# An antibody Fv against a Leptospira anti-sigma factor antagonist

The target was an anti-sigma factor antagonist from Leptospira, possibly a single domain of the protein. The site spanned neighbouring helices and their flanking loops, where aliphatic side chains lay beside charged residues and exposed backbone.

Target sequence: MSGKERVVISLNYEVLNGDHENLRAFLNSHLEGSPSLVVLDLQEVQVLTSIALGALVAFANRLRSQGTRLETVNVSPKLLEIIKIVSLDQTLGIR

Starting Fv: VH: QVQLVQSGAEVKKPGSSVKVSCKASGYTSDIHVDSWVRQAPGQGLEYLGYIFEFLGRINYNDKFKGRVTITADKSTSTAYMELSSLRSEDTAVYYCARYDQDEDLAHFAVWGQGTMVTVSS VL: DVVMTQSPLSLPVTLGQPASISCRSSQSLVGVNGVILLYWFQQRPGQSPRRLIYKGSNRSSGVPDRFSGSGSGTDFTLKISRVEAEDVGVYYCMQYYETPHTFGQGTKLEIK

Computed backbone of the complex, before any changes:
């Protein structure tokens, strides 16, 4: 890395199942430092609502358009199954 | 718990189109994927594509791209598969199958009863 | 496309004896968390397919414990410890590692 900041966003059900606008604001608040890498940490969740998944995909697309790298880690086996079925693994940067 | 009920058998002429419906009833999660698979008489299973309606993601097997259209109607909990420019080799049983995020209803855990489509002159 | 190759394609078995069906993929089906993105299906004569095994080794609800799935990487096996008359049918593996999802050719299990 060129020494630019890495940001980890830890997600839980309180954030993910809340209001869509609050979720988007929460995600976007981590971009104030213009990080070169964003890491989504899903160790505390087993499933997602459609609203939460949609917000994460929209966030991923925003990062791509800005040239910011995204990784998503600690994905449960249940979530990985749906992600792979619909080929979202590259979009979400699954590691 | 979830049931998939498909529309009835159809006899079609070459060059025409067929649209098969698949209605879901019972409990389902808000994350589900509806897939379509066909089976020609005496043959194996062949994947056609899927729809992940809430994100608007649709995938077609390239073998059928251009002839297959998969759609869904959220208000009626019904998915559709339309196959155009029918040929005799499209004679098959067409199945819908559903992935649901519920662990016991994971992808292809629930299948429709199948719809026989016969293409003949 | 990921090619799924099953063997044998025809499997005559004596009642009460074990059966083993092999499935080989043209690339790894193991995801980043070690999840195996492979299903096994059973299709009894005249019926719709039903899922037997998901994630390579997990039995679906209502599937007897005489069925087991194993394997990793590109090599997968479905085993039936003691074949019963109701096990007659065609067995398919399917990968969902990438689209299009693809099936093996099927293995027809019959009682000899």
């Amino acid at each position: 890395m060129s020494g630019k900041e890495r940001v980890v966003i830890s997600l839980n059900y309180e954030v993910l199942n809340g209001d869509h606008e609050n979720l988007r604001a929460f995600l976007n608040s981590h971009l104030e430092g213009s990080p070169s890498l964003v890491v989504l940490d899903l160790q505390e969740v087993q499933v997602l609502t459609s609203i939460a998944l949609g917000a994460l995909v929209a966030f991923a697309n925003r990062l791509r358009s800005q040239g910011t790298r995204l990784e998503t880690v600690n994905v449960s086996p249940k979530l990985l199954e749906i992600i792979k079925i619909v080929s979202l693994d590259q979009t979400l940067g699954i590691r | 718990q979830v049931q998939l009920v498909q529309s009835g058998a159809e006899v079609k002429k070459p060059g025409s189109s067929v649209k098969v419906s698949c209605k879901a009833s019972g409990y389902t999660s808000d994350i589900h994927v509806d897939s379509w698979v066909r089976q020609a008489p005496g043959q194996g299973l062949e994947y056609l594509g899927y729809i992940f309606e809430f994100l608007g993601r649709i995938n077609y097997n390239d073998k059928f791209k251009g002839r297959v259209t998969i759609t869904a109607d959220k208000s009626t909990s019904t998915a559709y598969m339309e196959l155009s420019s029918l040929r005799s080799e499209d004679t098959a049983v067409y199945y819908c199958a559903r992935y649901d995020q519920d662990e016991d209803l994971a992808h292809f855990a629930v299948w429709g009863q199948g719809t026989m489509v016969t293409v003949s002159s | 496309d990921v090619v799924m190759t099953q063997s044998p394609l025809s499997l005559p078995v004596t009642l009460g004896q074990p059966a083993s069906i092999s499935c080989r993929s043209s690339q790894s089906l193991v995801g980043v968390n070690g999840v195996i993105l492979l299903y096994w299906f059973q299709q009894r004569p005249g019926q719709s397919p039903r899922r037997l095994i998901y994630k390579g080794s997990n039995r679906s609800s209502g599937v007897p414990d005489r069925f087991s799935g194993s394997g990793s990487g590109t090599d997968f096996t479905l085993k039936i410890s003691r074949v019963e008359a109701e096990d007659v049918g065609v067995y398919y593996c399917m990968q969902y590692y990438e689209t299009p999802h693809t099936f093996g050719q099927g293995t027809k299990l019959e009682i000899k």

All structures and effects on binding described here came from a structure prediction model, not from experiments. Each round tested a swap against the baseline, the best design up to that point. Binder residues are marked VH or VL, and unmarked residues belong to the target. Numbering is sequential along each chain and follows no antibody scheme.

## The VH loops, from L48 to V86

Round 1 tested VH F52P, which was predicted to be strongly deleterious. The CDR-H2 phenylalanine had rested against L53 and V86, and the proline variant could not be placed reliably on the target. Proline probably left these hydrophobic residues uncovered and may also have distorted the loop.

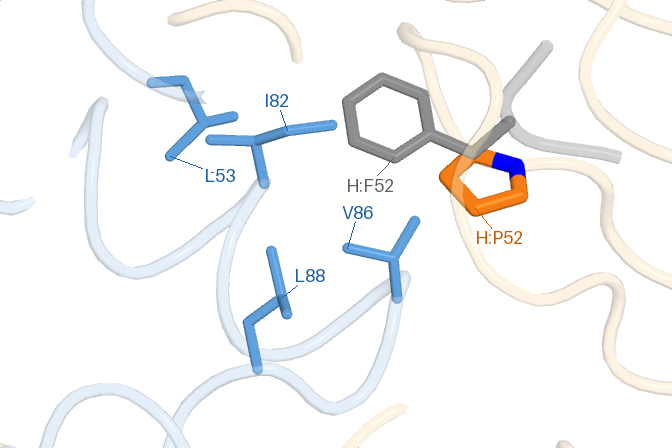
VH F52P overlaid on the baseline pose near L53, I82, V86 and L88, with the old side chain gray, the new one orange and target residues blue. Each close-up shows one of several predicted models, with close polar atoms joined by dashes; some don't hold up in repeat predictions, and the text doesn't count them.

VH I31A came out behind in the prediction in round 2. From CDR-H1, the isoleucine had reached T49, S50, L53 and I82. Alanine gave no dependable pose, and its methyl group was probably too short to bridge those residues.

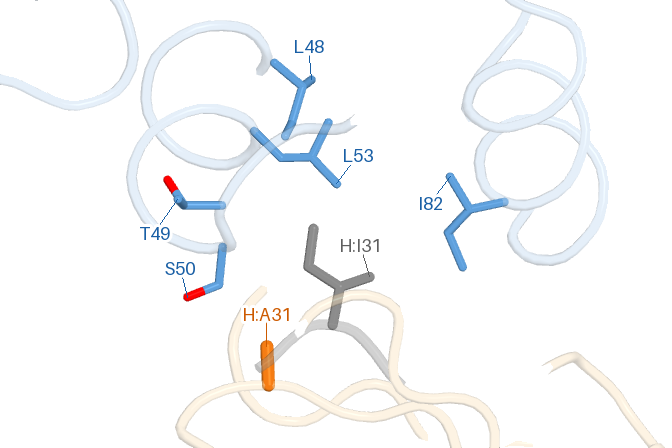
VH I31A overlaid on the baseline pose beside T49, S50, L53 and I82.

In round 3, VH H107A was predicted to be beneficial and joined the baseline. Alanine kept the contact that this CDR-H3 histidine had made with I85, while VL K55 lost its salt bridge to E81. The ring was apparently dispensable, and removing it may have eased crowding against the helix.

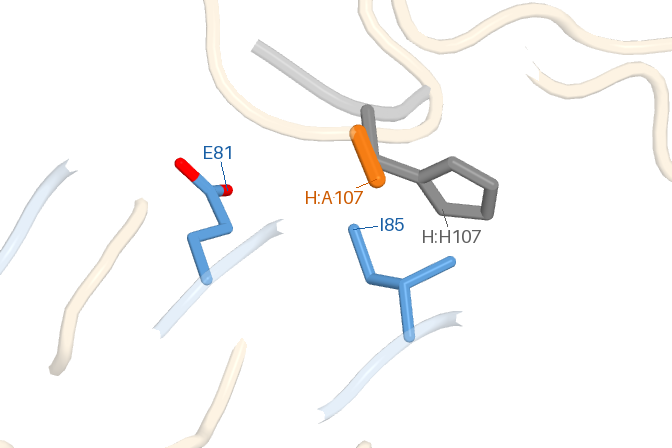
VH H107A beside E81 and I85.

Round 4 brought VH L55F, which fell far behind in the prediction. The CDR-H2 leucine had lain against L53, whereas the variant had no trustworthy placement. Both side chains are hydrophobic, so the larger, flatter ring was the likely problem.

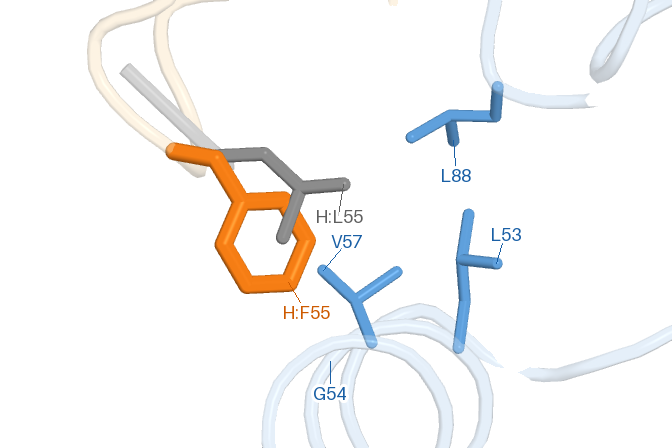
VH L55F overlaid on the baseline pose near L53, G54, V57 and L88.

VH V33T, in round 5, was predicted to be deleterious. This CDR-H1 valine had touched I85 and V86 in the starting design, and with threonine the pose became uncertain. The two are nearly the same shape, which suggested that a hydroxyl was poorly suited to these nonpolar neighbours.

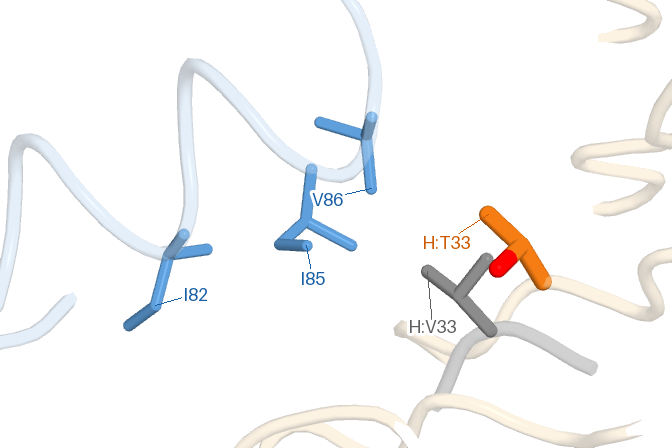
VH V33T beside I82, I85 and V86.

In round 6, VH D104W came out far behind in the prediction. The CDR-H3 aspartate had no consistent target contact and the variant lacked a reliable pose, so contacts did not explain the result. A change in loop shape was one possibility.

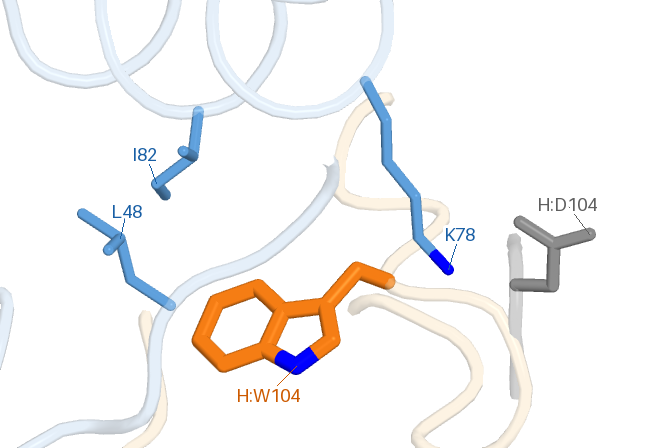
VH D104W overlaid on the baseline pose near L48, K78 and I82.

The swap in round 7, VH Q101W, was predicted to be deleterious. This CDR-H3 glutamine had hydrogen-bonded to the L48 backbone and, through its own backbone, to K78. Tryptophan kept the L48 bond and settled against L48, L79 and I82, but the K78 bond disappeared. VH I31 also lost touch with T49, and VL K55 with P77. Accommodating the bulky ring seemed to cost more than its added packing returned.

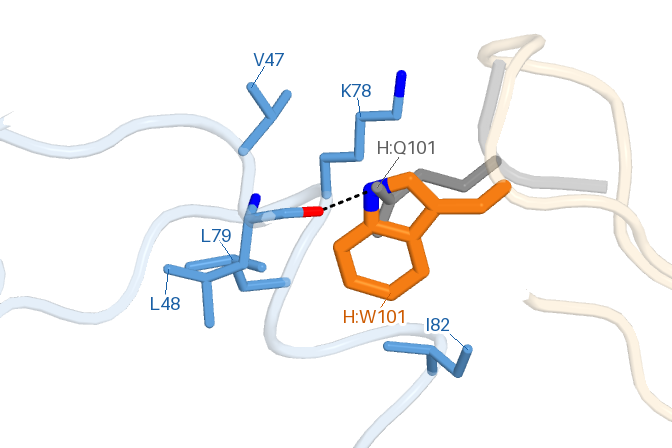
VH Q101W among V47, L48, K78, L79 and I82.

Round 8 tested VH F52S, and the prediction put it far behind. With serine replacing the ring that had covered L53 and V86, no reliable pose emerged. Serine lacks proline's backbone constraints, so loss of the large hydrophobic group was the simplest explanation for both swaps at this position.

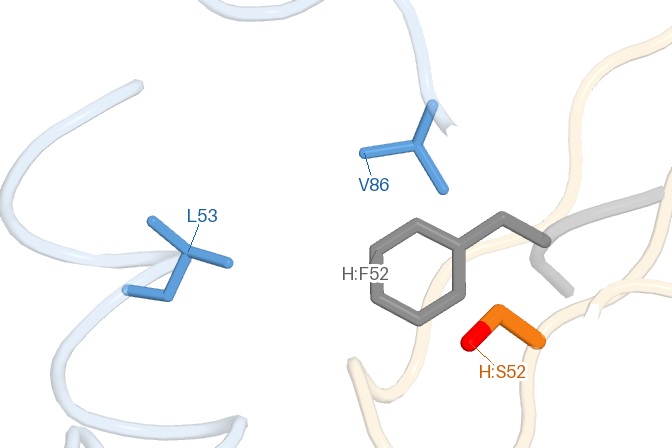
VH F52S beside L53 and V86.

In round 9, VH I31R was predicted to be strongly deleterious. Isoleucine's fit among T49, S50, L53 and I82 gave way to an uncertain pose. Taken with the alanine result, this suggested a niche for a medium-sized nonpolar group, where a long, charged side chain was harder to tolerate than a small one.

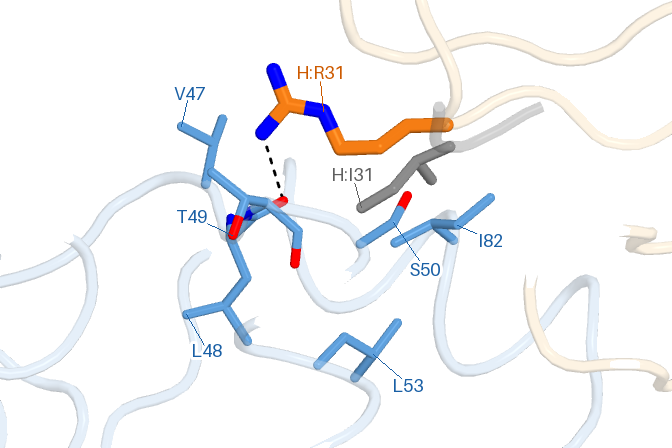
VH I31R among T49, S50, L53 and I82.

## CDR-L3 and CDR-H3 along K78, E81 and I85

VL Y96T came out far ahead in the prediction in round 10 and was carried forward. The CDR-L3 tyrosine had pressed against E81 and I85, while threonine touched only I85. Elsewhere, VL N33 gained a hydrogen bond to the S76 backbone and a contact with L80, and VH D30 reached T49, although VL K55 lost P77. The smaller residue may have let the Fv seat itself better across the site.

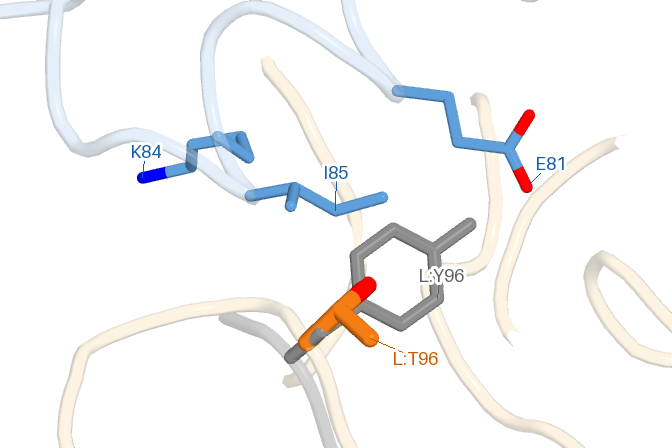
VL Y96T beside E81, K84 and I85.

Round 11 tested VH A106G, which was predicted to be beneficial and entered the baseline. Both alanine and glycine only grazed E81 from CDR-H3. VL Y39 stopped packing against E81, and the salt bridge from VL K55, which came and went between models, dropped out. No new contact explained the gain, though glycine may have allowed a more relaxed loop conformation.

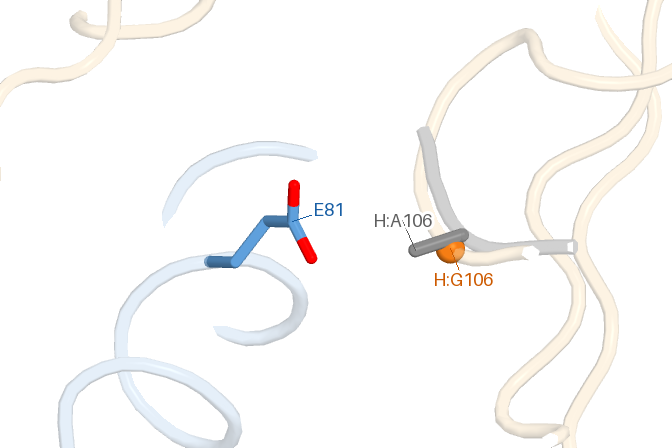
VH A106G beside E81.

In round 12, VH E103D was predicted to be neutral, so the baseline kept glutamate. Either CDR-H3 acid formed a salt bridge with K78. The flexible lysine could presumably absorb the difference of one methylene group.

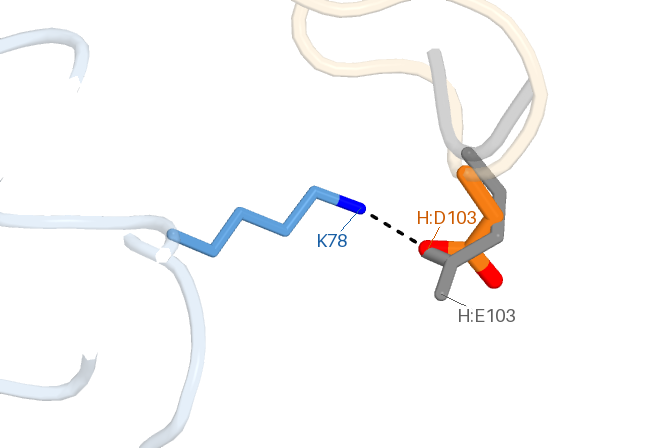
VH E103D beside K78.

## CDR-L1, CDR-H2 and CDR-L3 around the helix ends

VL N33I, in round 13, was predicted to be strongly deleterious. The CDR-L1 asparagine had hydrogen-bonded to the backbone of V75 and S76 while touching L80. Isoleucine contacted L80 and K84, and VL Y39 regained its packing against E81, but the backbone bonds were gone. Hydrophobic contact appeared to be a poor substitute for an amide that could pair with the exposed main chain.

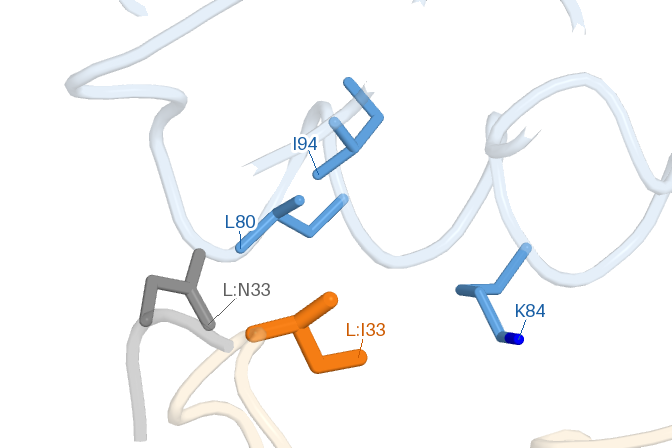
VL N33I near L80, K84 and I94, with the baseline binder overlaid on the variant's pose.

In round 14, VH Y50R came out behind in the prediction. The CDR-H2 tyrosine had leaned on V86 and hydrogen-bonded to its backbone. Arginine did the same and added bonds to S87 and the I85 backbone, while VH V33 gained contact with I85 and the VL K55 salt bridge returned. However, VL H101 lost both its packing and its hydrogen bond with I85. Arginine may have displaced a neighbour that served I85 better.

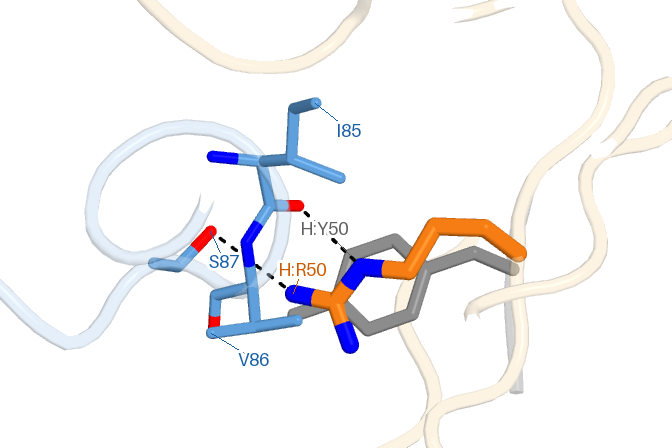
VH Y50R beside I85, V86 and S87.

The prediction for round 15 put VL Y97K far behind. Like the CDR-L3 tyrosine, lysine lay against K84 and bonded to it through its own backbone. Only the contact between VL L37 and E81 was lost, which hardly explained so large a drop. Repulsion between the new lysine and K84 was a plausible cause.

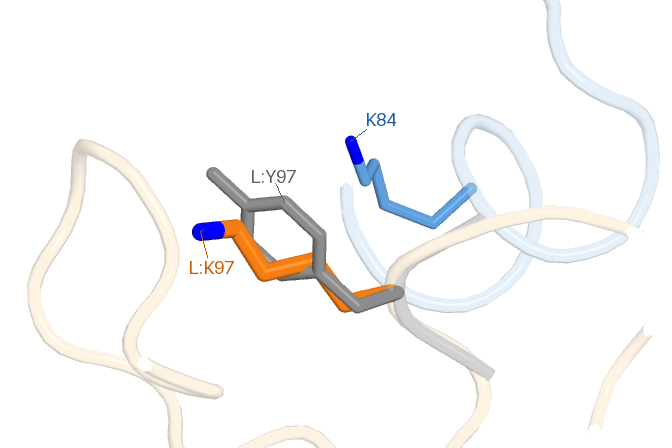
VL Y97K beside K84.

Round 16 tried VL Y97P, which was predicted to be deleterious. Proline made only glancing contact with K84 and lost the backbone hydrogen bond. VL N33 also let go of S76 and L80, although VL Y39 gained packing against E81. The two swaps suggested that an uncharged ring suited K84, and that placing a like charge there cost more than loosening the contact.

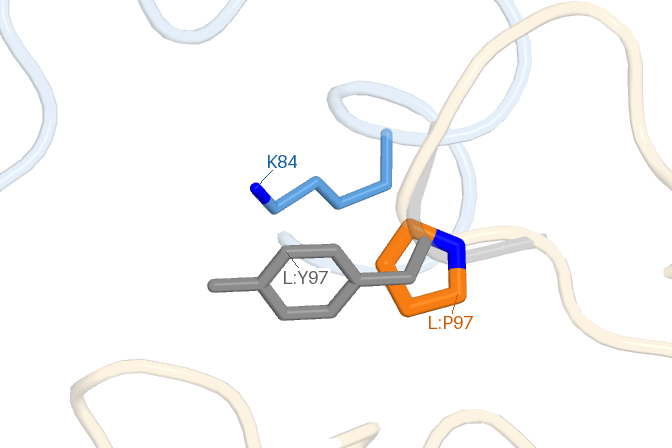
VL Y97P beside K84.

## CDR-H3 over E81, I82 and I85

In round 17, VH Y99I was predicted to be strongly deleterious. Tyrosine had spanned E81, I82 and I85, but isoleucine reached only the latter two. The hydrogen bonds from VH Q101 to K78 and VL N33 to S76 vanished, as did the contact of VH A107 with E81. VH I31 gained L48 and VL K55 regained its salt bridge, without making up the difference. The ring probably helped position the surrounding loops.

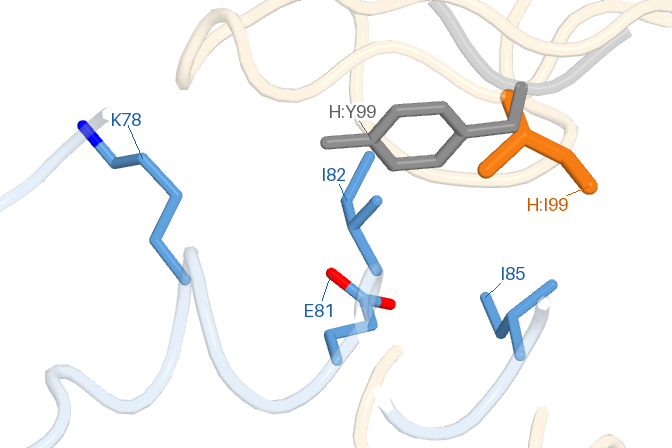
VH Y99I among K78, E81, I82 and I85.

VH Y99F came out behind in the prediction in round 18. Phenylalanine still covered E81, I82 and I85, and E81 regained VL Y39 packing and the VL K55 salt bridge, so the contacts did not explain the loss. The milder effect compared with isoleucine suggested that the ring did much of the work, with a further contribution from the hydroxyl.

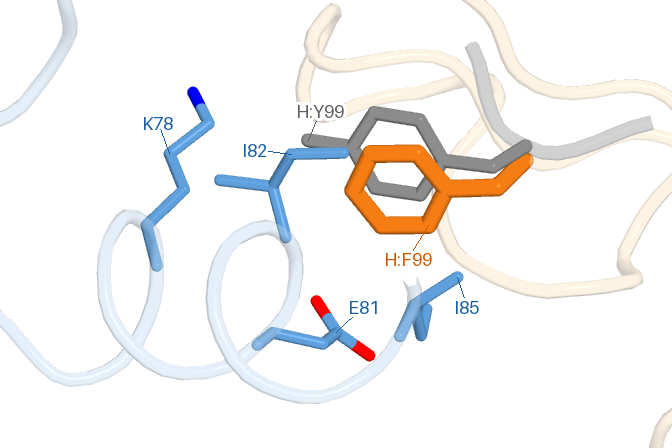
VH Y99F among K78, E81, I82 and I85.

## The interface as a whole

The best design combined VH A106G/H107A with VL Y96T and came out far ahead of the start in the prediction, with a confidently modelled interface.

Final Fv: VH: QVQLVQSGAEVKKPGSSVKVSCKASGYTSDIHVDSWVRQAPGQGLEYLGYIFEFLGRINYNDKFKGRVTITADKSTSTAYMELSSLRSEDTAVYYCARYDQDEDLGAFAVWGQGTMVTVSS VL: DVVMTQSPLSLPVTLGQPASISCRSSQSLVGVNGVILLYWFQQRPGQSPRRLIYKGSNRSSGVPDRFSGSGSGTDFTLKISRVEAEDVGVYYCMQTYETPHTFGQGTKLEIK

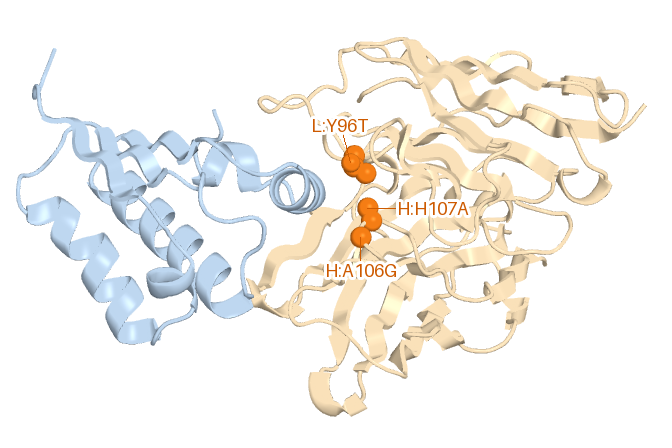
The final complex, with the target pale blue, the binder pale orange and the side chains that differ from the start as orange spheres.

The predictions favored closely fitted hydrophobic groups over L53, I82, I85 and V86: aliphatic side chains at VH I31, VH V33 and VH L55, a ring at VH F52, and tyrosine at VH Y99. Around that patch, they favored hydrogen bonds to the target backbone from VL N33, VH Y50 and VH Q101, with VL Y97 against K84. VH D30, VH R57 and VL H101 also bonded to the backbone but were never varied. Either acid served at VH position 103, opposite K78.

Near E81 and I85, the predictions preferred small residues at VH positions 106 and 107 and VL position 96. They disfavored trimming the hydrophobic core or making it polar, adding bulky rings at VH positions 55, 101 or 104, placing a positive charge beside K84, and gaining contacts at the expense of existing backbone hydrogen bonds.